Client: The target is a DUF1659 domain-containing protein from Acetomicrobium: MAVYQPIASRLTLRLQTGADEWGKPKLKSKSIAGVDVGADASDVLTVAQAIASLLPYGLVEAQKVDTDRIA

The starting nanobody, numbered sequentially, is: QVQLVESGGGLVQAGGSLRLSCTASGRTSDLVVMAWFRQAPGKERDRVSAIVTGNGYAWYHDSVKGRFTISRDNAKNTVYLQMNSLKPEDTAVYYCAATTLESLLRGGSYQYWGQGTQVTVSS

A model of the two together, with the target as the first chain:
């Protein structure tokens, strides 16, 4: 019986760097490795907001990206 | 190297209000998050609210959303928790906590804690 086994997580910040000619946000991503695979979403969001507060860009969303082993 | 002192706890009737204060002293320039936690008897300590010092982003646990407001004094190093429409289930020891970015990234934990202040809401 195969299962997913969490092995790593990273935090990706989606940051607004401007807008296109139609007003749609232009985004870039910044990723931080080493997030606890079991981290609570509210804690991760707080980390994302703390990091974003040190950057000259607005935070559009935060993503937790997980990598699982299938064994 | 950072000390946190809470005040403002007490006994209040259900439906009433309290304002908690937490003043940070010492080496406070590296703090990026300040938060309030609470622990009721027989329960785990839970984060109630948090504020990011650099941009003012505020987070609230669902159980207090719309009733509690976290804020930071522009005179600095003090955060408040305005608690309105209090319920008996809000009864707990409330702790102020704060952390640096480095500590937060390394384990998501808060590095500094106050002594706690008791809030009791009678029905």
């Amino acid at each position: 019986m195969a299962v997913y086994q969490p092995i790593a997580s990273r935090l990706t910040l989606r940051l607004q760097t401007g807008a296109d000619e139609w007003g749609k946000p232009k985004l870039k991503s910044k990723s931080i490795a080493g997030v606890d695979v079991g981290a609570d979403a509210s804690d991760v969001l707080t980390v994302a907001q703390a990091i974003a507060s040190l950057l000259p860009y607005g935070l559009v969303e935060a993503q937790k990206v997980d990598t699982d082993r299938i064994a | 190297q950072v000390q946190l002192v809470e005040s403002g706890g007490g006994l209040v009737q259900a439906g009433g209000s309290l304002r908690l204060s937490c003043t940070a002293s010492g080496r406070t320039s590296d703090l990026v998050v300040m938060a309030w936690f609470r622990q009721a008897p027989g329960k785990e300590r839970d984060r109630v609210s948090a504020i990011v010092t650099g941009n003012g982003y505020a987070w609230y646990h669902d159980s207090v959303k719309g009733r509690f407001t976290i804020s930071r004094d522009n005179a600095k190093n003090t955060v408040y928790l305005q608690m309105n429409s209090l319920k008996p289930e809000d009864t707990a020891v409330y702790y102020c906590a704060a952390t640096t970015l480095e500590s937060l990234l390394r384990g998501g934990s808060y590095q500094y804690w106050g002594q706690g202040t008791q809030v009791t809401v009678s029905s």

Consultant: Every structure and binding effect here is a model's prediction, with no laboratory measurement behind it.

Client: The binder's G54 grazes target S53, W59 rests on target S42, and L105 on target V47. With G54S, W59Y and L105S, would the model expect a firmer hold?

Consultant: No, a far looser one, with no reliable pose. Replacing a nonpolar leucine with serine could be costly, but these substitutions can't be separated.

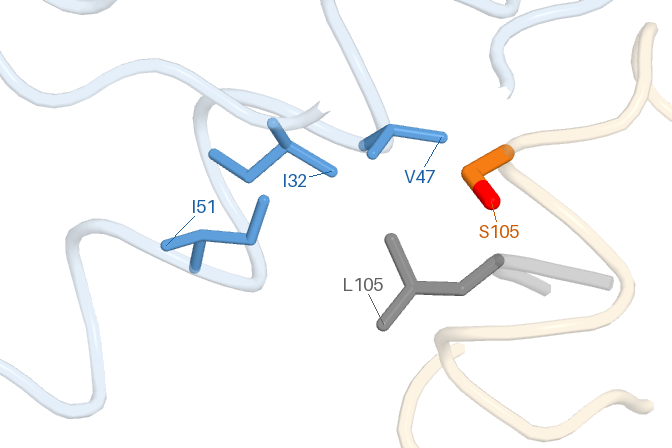
L105S near target I32, V47 and I51, with the old side chain gray, the new one orange and target residues blue. Dashes in these pictures mark polar contacts in a single prediction; the text goes by what most predictions agree on, which may be fewer bonds.

Client: Binder V52 contacts target Q49 and A50, and binder L101 contacts target I51. If it carried V52R, L101V and L105K, would predicted binding strengthen?

Consultant: No, it would weaken sharply, again without a trustworthy pose. Two long, charged side chains probably suit this largely nonpolar helix face poorly.

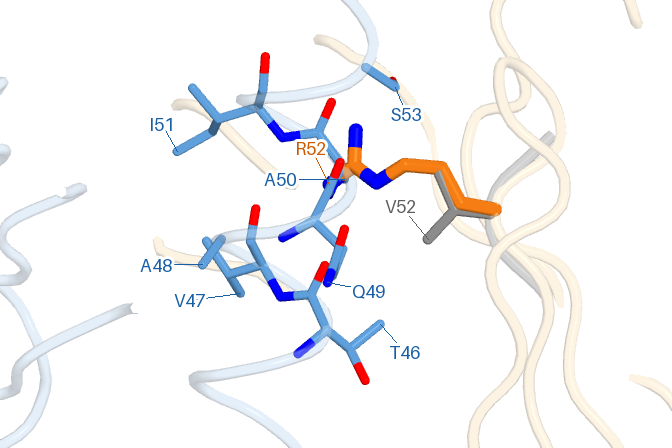
V52R laid onto the earlier pose, near target T46, Q49, A50 and S53.

Client: What happens to modelled binding if we go with V52P alone, at that same contact?

Consultant: It gets much weaker, and the placement is uncertain. Proline lacks a backbone NH and restricts the chain, so it may distort CDR2.

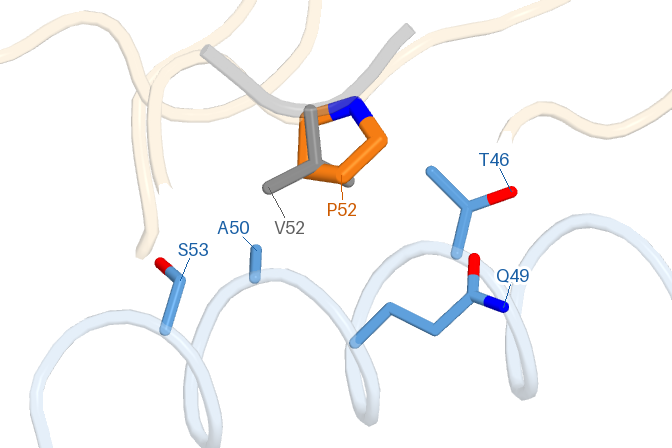
V52P beside target T46, Q49, A50 and S53.

Client: Binder W59 and L101 touch target S42 and I51, while S103 has no stable contact. Is the W59N, L101I, S103R variant predicted to bind less or more avidly?

Consultant: More avidly, so it becomes the current lead. N59 hydrogen-bonds to target T46, I101 covers target A50 and I51, and R103 makes no lasting contact. Binder R47 trades hydrogen bonds to target S42 and T46 for a salt bridge with D40, while binder L104 and L105 gain target D43 and V35, respectively. The fit seems closer, though no single substitution can claim credit.

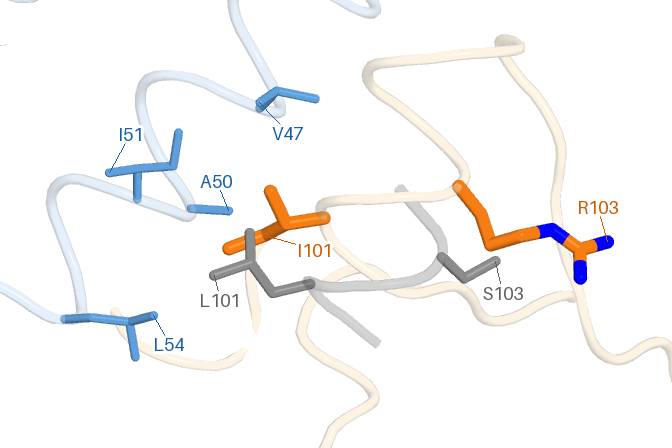
L101I and S103R, with target V47, A50, I51 and L54.

Client: Binder N55 hydrogen-bonds to target Q49's side chain and backbone and touches S53. Binder R106 hydrogen-bonds to the backbone of target A33 and G34. Hypothetically, would N55G with R106P make predicted binding worse or better?

Consultant: Far worse. G55 only brushes target S53, and P106 lies against target V35, V44 and V47. That nonpolar contact apparently can't replace the hydrogen bonds lost at both positions.

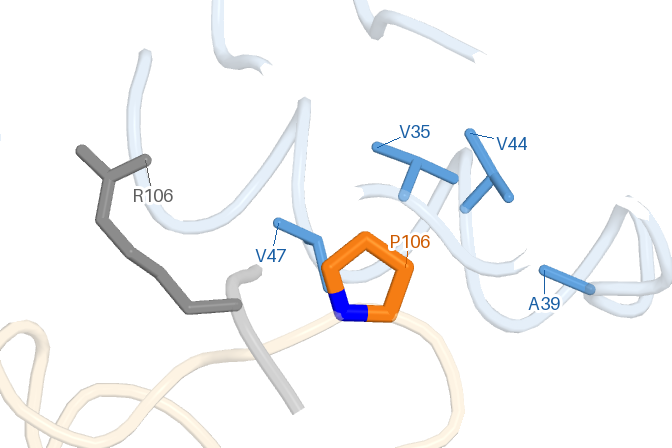
R106P near target V35, V44 and V47, with the old binder laid onto the new pose.

Client: Neither A58 nor S109 of the binder consistently touches the target. What happens to predicted binding in the A58S, S109G variant?

Consultant: It goes up, and both substitutions join the current lead. Neither new residue makes a steady contact, so the contacts don't explain the gain.

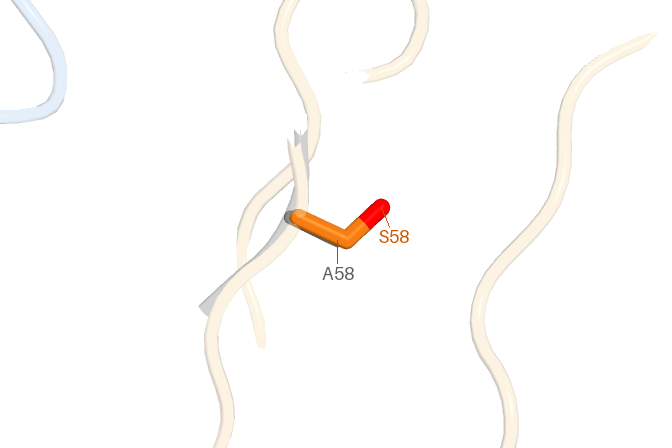
A58S, with no target residue close enough to draw.

Client: Binder Y57 lies against target L45 and Q49. With Y57H, would the modelled grip be firmer?

Consultant: No, much less firm. H57 keeps Q49 but loses L45, and binder N55 loses a hydrogen bond to Q49. Tyrosine's larger ring may both cover the leucine and support that neighboring bond.

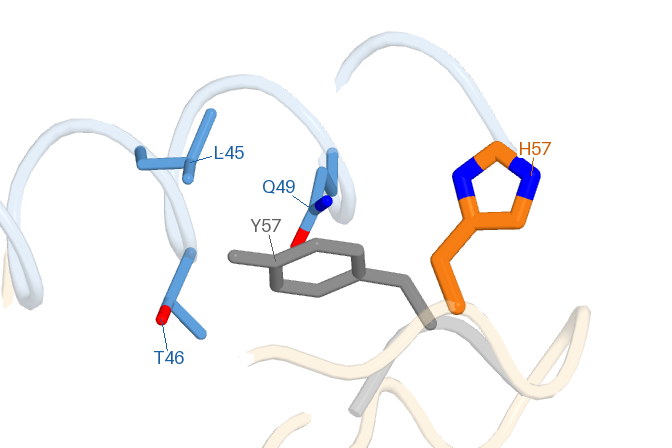
Y57H beside target L45, T46 and Q49.

Client: If the binder carried G54K, where glycine just skims target S53, would predicted binding get stronger?

Consultant: No, it would stay about the same, so the current lead stands. K54 reaches target L54, but probably lies too near the interface's edge to add much.

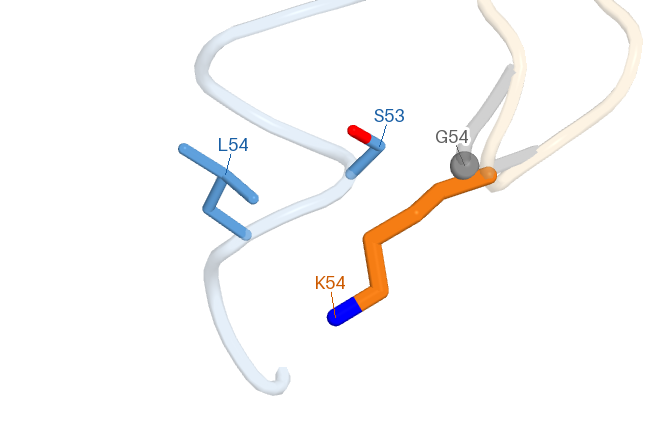
G54K near target S53 and L54.

Client: Binder V32 hardly meets target A50, while L104 sits on target D43, T46 and V47. What does the model expect if we go with V32I and L104W?

Consultant: Binding gets much weaker. Binder I32 settles on target A50, and W104 touches target V35, D43, V44 and V47, hydrogen-bonding to D43. However, binder I101 loses target A50, and binder L105 loses target V47 and its backbone hydrogen bond with D36. The added bulk may push CDR3 out of place.

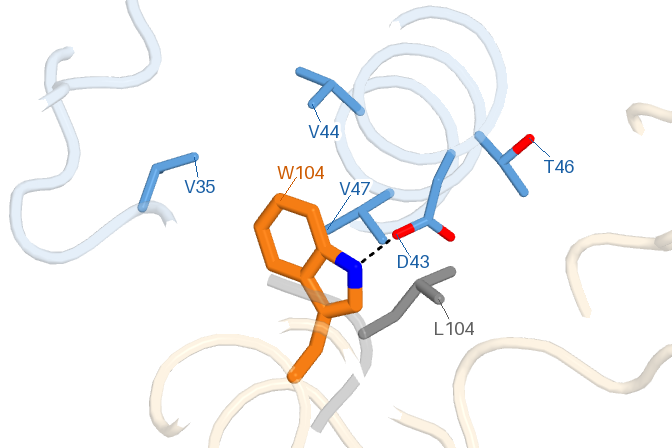
L104W among target V35, D43, V44, T46 and V47.

Client: Binder Y57 covers target L45 and Q49, I101 covers A50 and I51, and R106 holds the A33–G34 backbone. Is the Y57W, I101V, R106L variant predicted to bind less or more avidly than the current lead?

Consultant: Far less avidly. W57 adds target T46, but V101 keeps only I51, and L106 merely skims G34 and D36. Binder N55 also loses its hydrogen bonds to target Q49. Any of these losses could contribute.

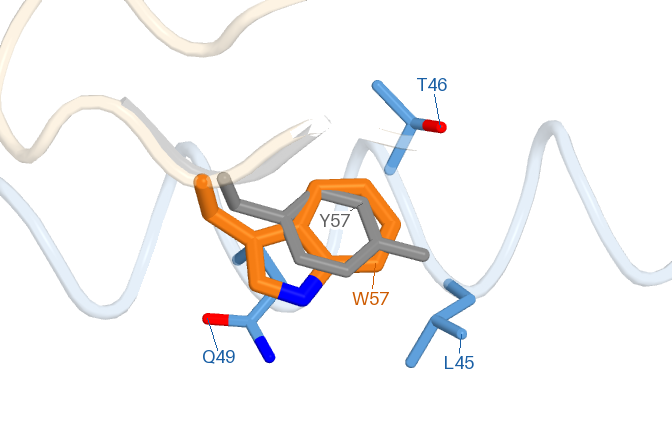
Y57W beside target L45, T46 and Q49.

Client: Binder V33, in CDR1, touches target T46. Hypothetically, would V33I make modelled binding worse or better?

Consultant: Better, and it joins the current lead. I33 spans target T46, V47 and A50, and binder V52 gains T46 too. The extra carbon probably fills a small nonpolar gap against the helix.

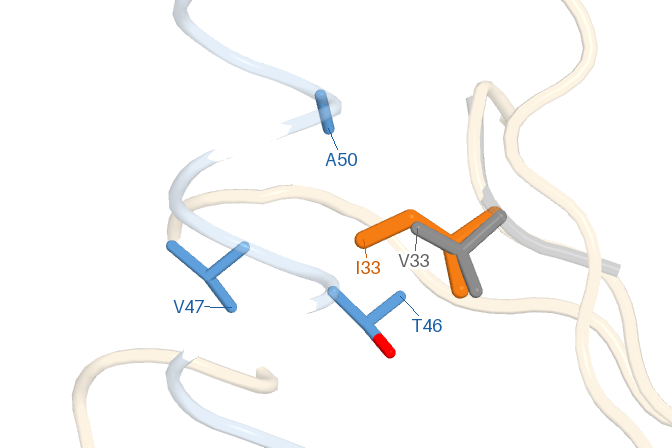
V33I beside target T46, V47 and A50.

Client: Binder G107 makes only glancing contact with target D36. What happens to predicted binding in the G107Y variant?

Consultant: It likely stays put, and the current lead is unchanged. Y107 also just grazes D36, suggesting the ring finds little to cover.

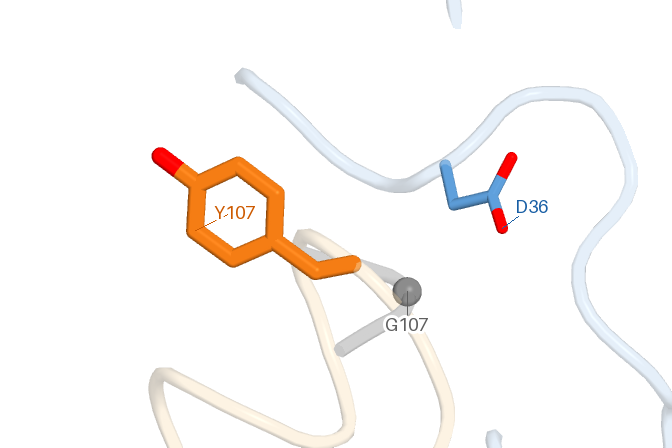
G107Y near target D36.

Client: Binder I33 spans target T46, V47 and A50, and N55 bonds to target Q49. With I33K and N55I, would the predicted hold be firmer?

Consultant: No, far less firm, and no dependable pose emerges. Lysine would put charge in a nonpolar spot, and isoleucine's side chain can't hydrogen-bond, so either could be responsible.

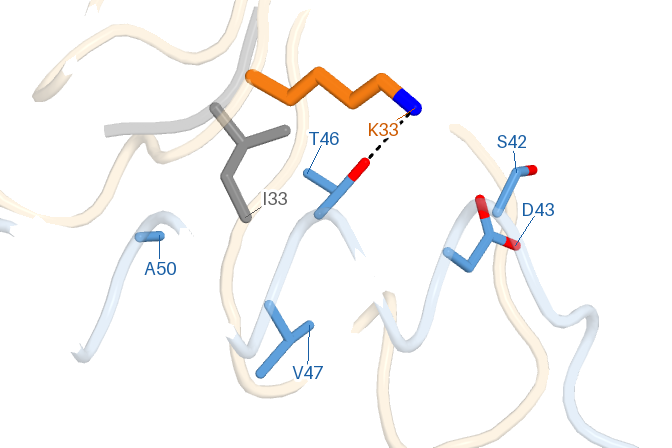
I33K near target D43, T46, V47 and A50.

Client: If the binder carried N55I and R106W, replacing the residues bonded to target Q49 and the A33–G34 backbone, would computed binding strengthen?

Consultant: No, it would weaken greatly. I55 still touches target Q49 and S53, and W106 brushes target G34 and D36, but the hydrogen bonds are gone. These sites seem to need polar partners more than bulk.

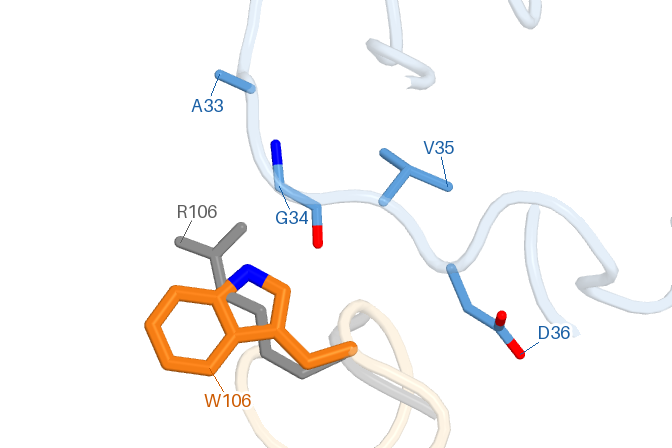
R106W beside target A33, G34, V35 and D36.

Client: What happens to predicted binding if we go with I33T, where the binder meets target T46, V47 and A50?

Consultant: It gets much weaker. T33 retains only T46. Threonine is branched like isoleucine, but shorter and polar, so it presumably leaves the nonpolar patch poorly covered.

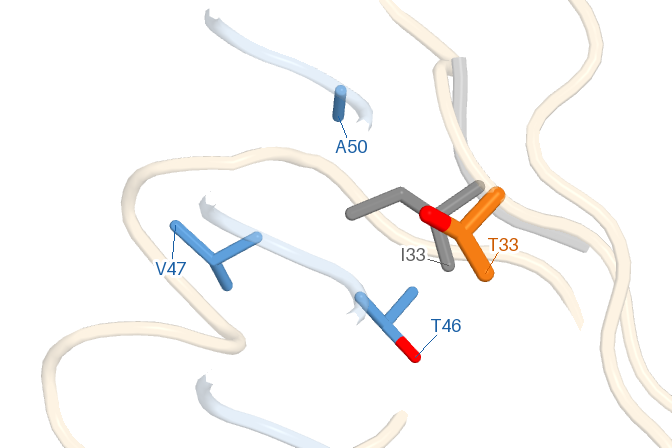
I33T beside target T46, V47 and A50.

Client: Binder N55 bonds to target Q49 and touches S53. Is the N55V variant expected to bind less or more avidly than the current lead?

Consultant: Less avidly. V55 touches only S53, and binder V52 loses target T46 and Q49. This isolates position 55, and suggests that asparagine's amide helps anchor CDR2 in a way similarly sized valine cannot.

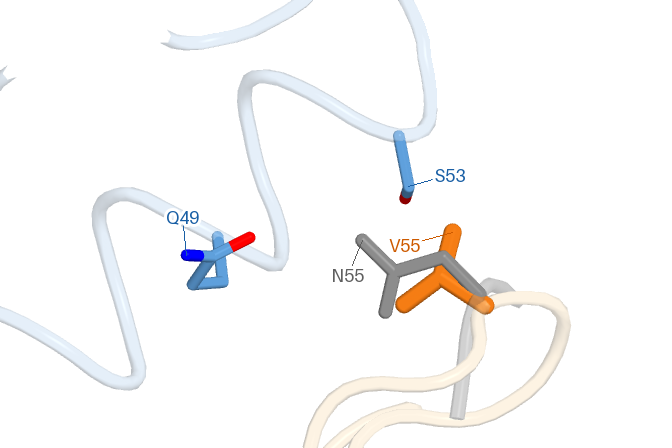
N55V near target Q49 and S53.

Client: Hypothetically, would Y57I, replacing the binder's ring on target L45 and Q49, make predicted binding worse or better?

Consultant: Worse. I57 keeps only Q49. Although binder N59 picks up target L45, binder I33 loses target V47, and binder N55 loses a hydrogen bond to Q49. Histidine and tryptophan variants lose that bond too, so tyrosine's particular shape may support it.

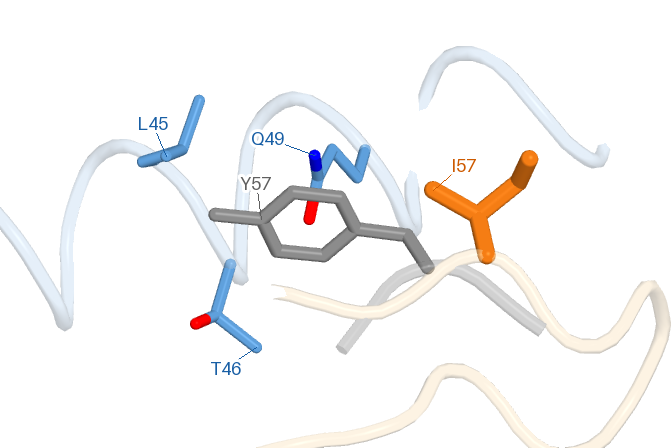
Y57I beside target L45, T46 and Q49.

Client: Which design comes out best overall?

Consultant: The one carrying V33I, A58S, W59N, L101I, S103R and S109G. It is predicted to bind far better than the start, with a confidently modelled interface: QVQLVESGGGLVQAGGSLRLSCTASGRTSDLVIMAWFRQAPGKERDRVSAIVTGNGYSNYHDSVKGRFTISRDNAKNTVYLQMNSLKPEDTAVYYCAATTIERLLRGGGYQYWGQGTQVTVSS

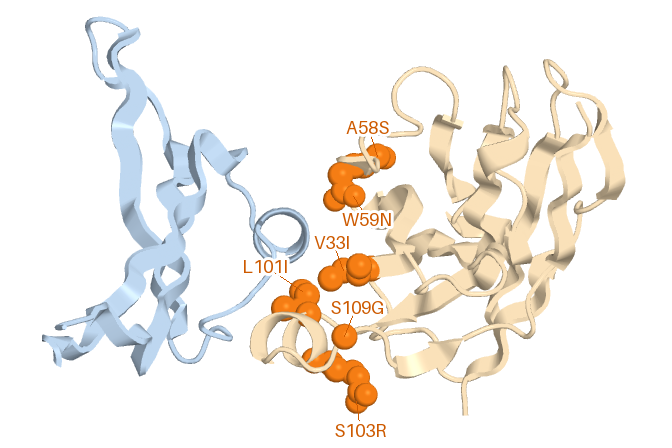
The final complex, with the target pale blue, the binder pale orange and side chains that differ from the start as orange spheres.

Client: What does this target want from a binder?

Consultant: The predictions favor closely fitted aliphatic side chains on the target helix around T46, V47, A50 and I51. On the binder, that means isoleucine at 33, most clearly, alongside V52, I101, L104 and L105.

Around that core, they favor specific polar partners. Binder N55 bonds to target Q49, with Y57 beside it covering target L45. Binder N59 bonds to target T46, and framework R47 pairs with target D40 and D43. In CDR3, R106 bonds to the target's A33–G34 backbone, and L105's backbone to D36.

They disfavor proline at binder position 52, threonine at 33, and replacing N55 or Y57. Charge in the nonpolar core, tryptophan at 104 and losing R106 also look unfavorable, though the evidence comes only from combined substitutions. Larger side chains at the peripheral positions 54 and 107 bring no predicted gain.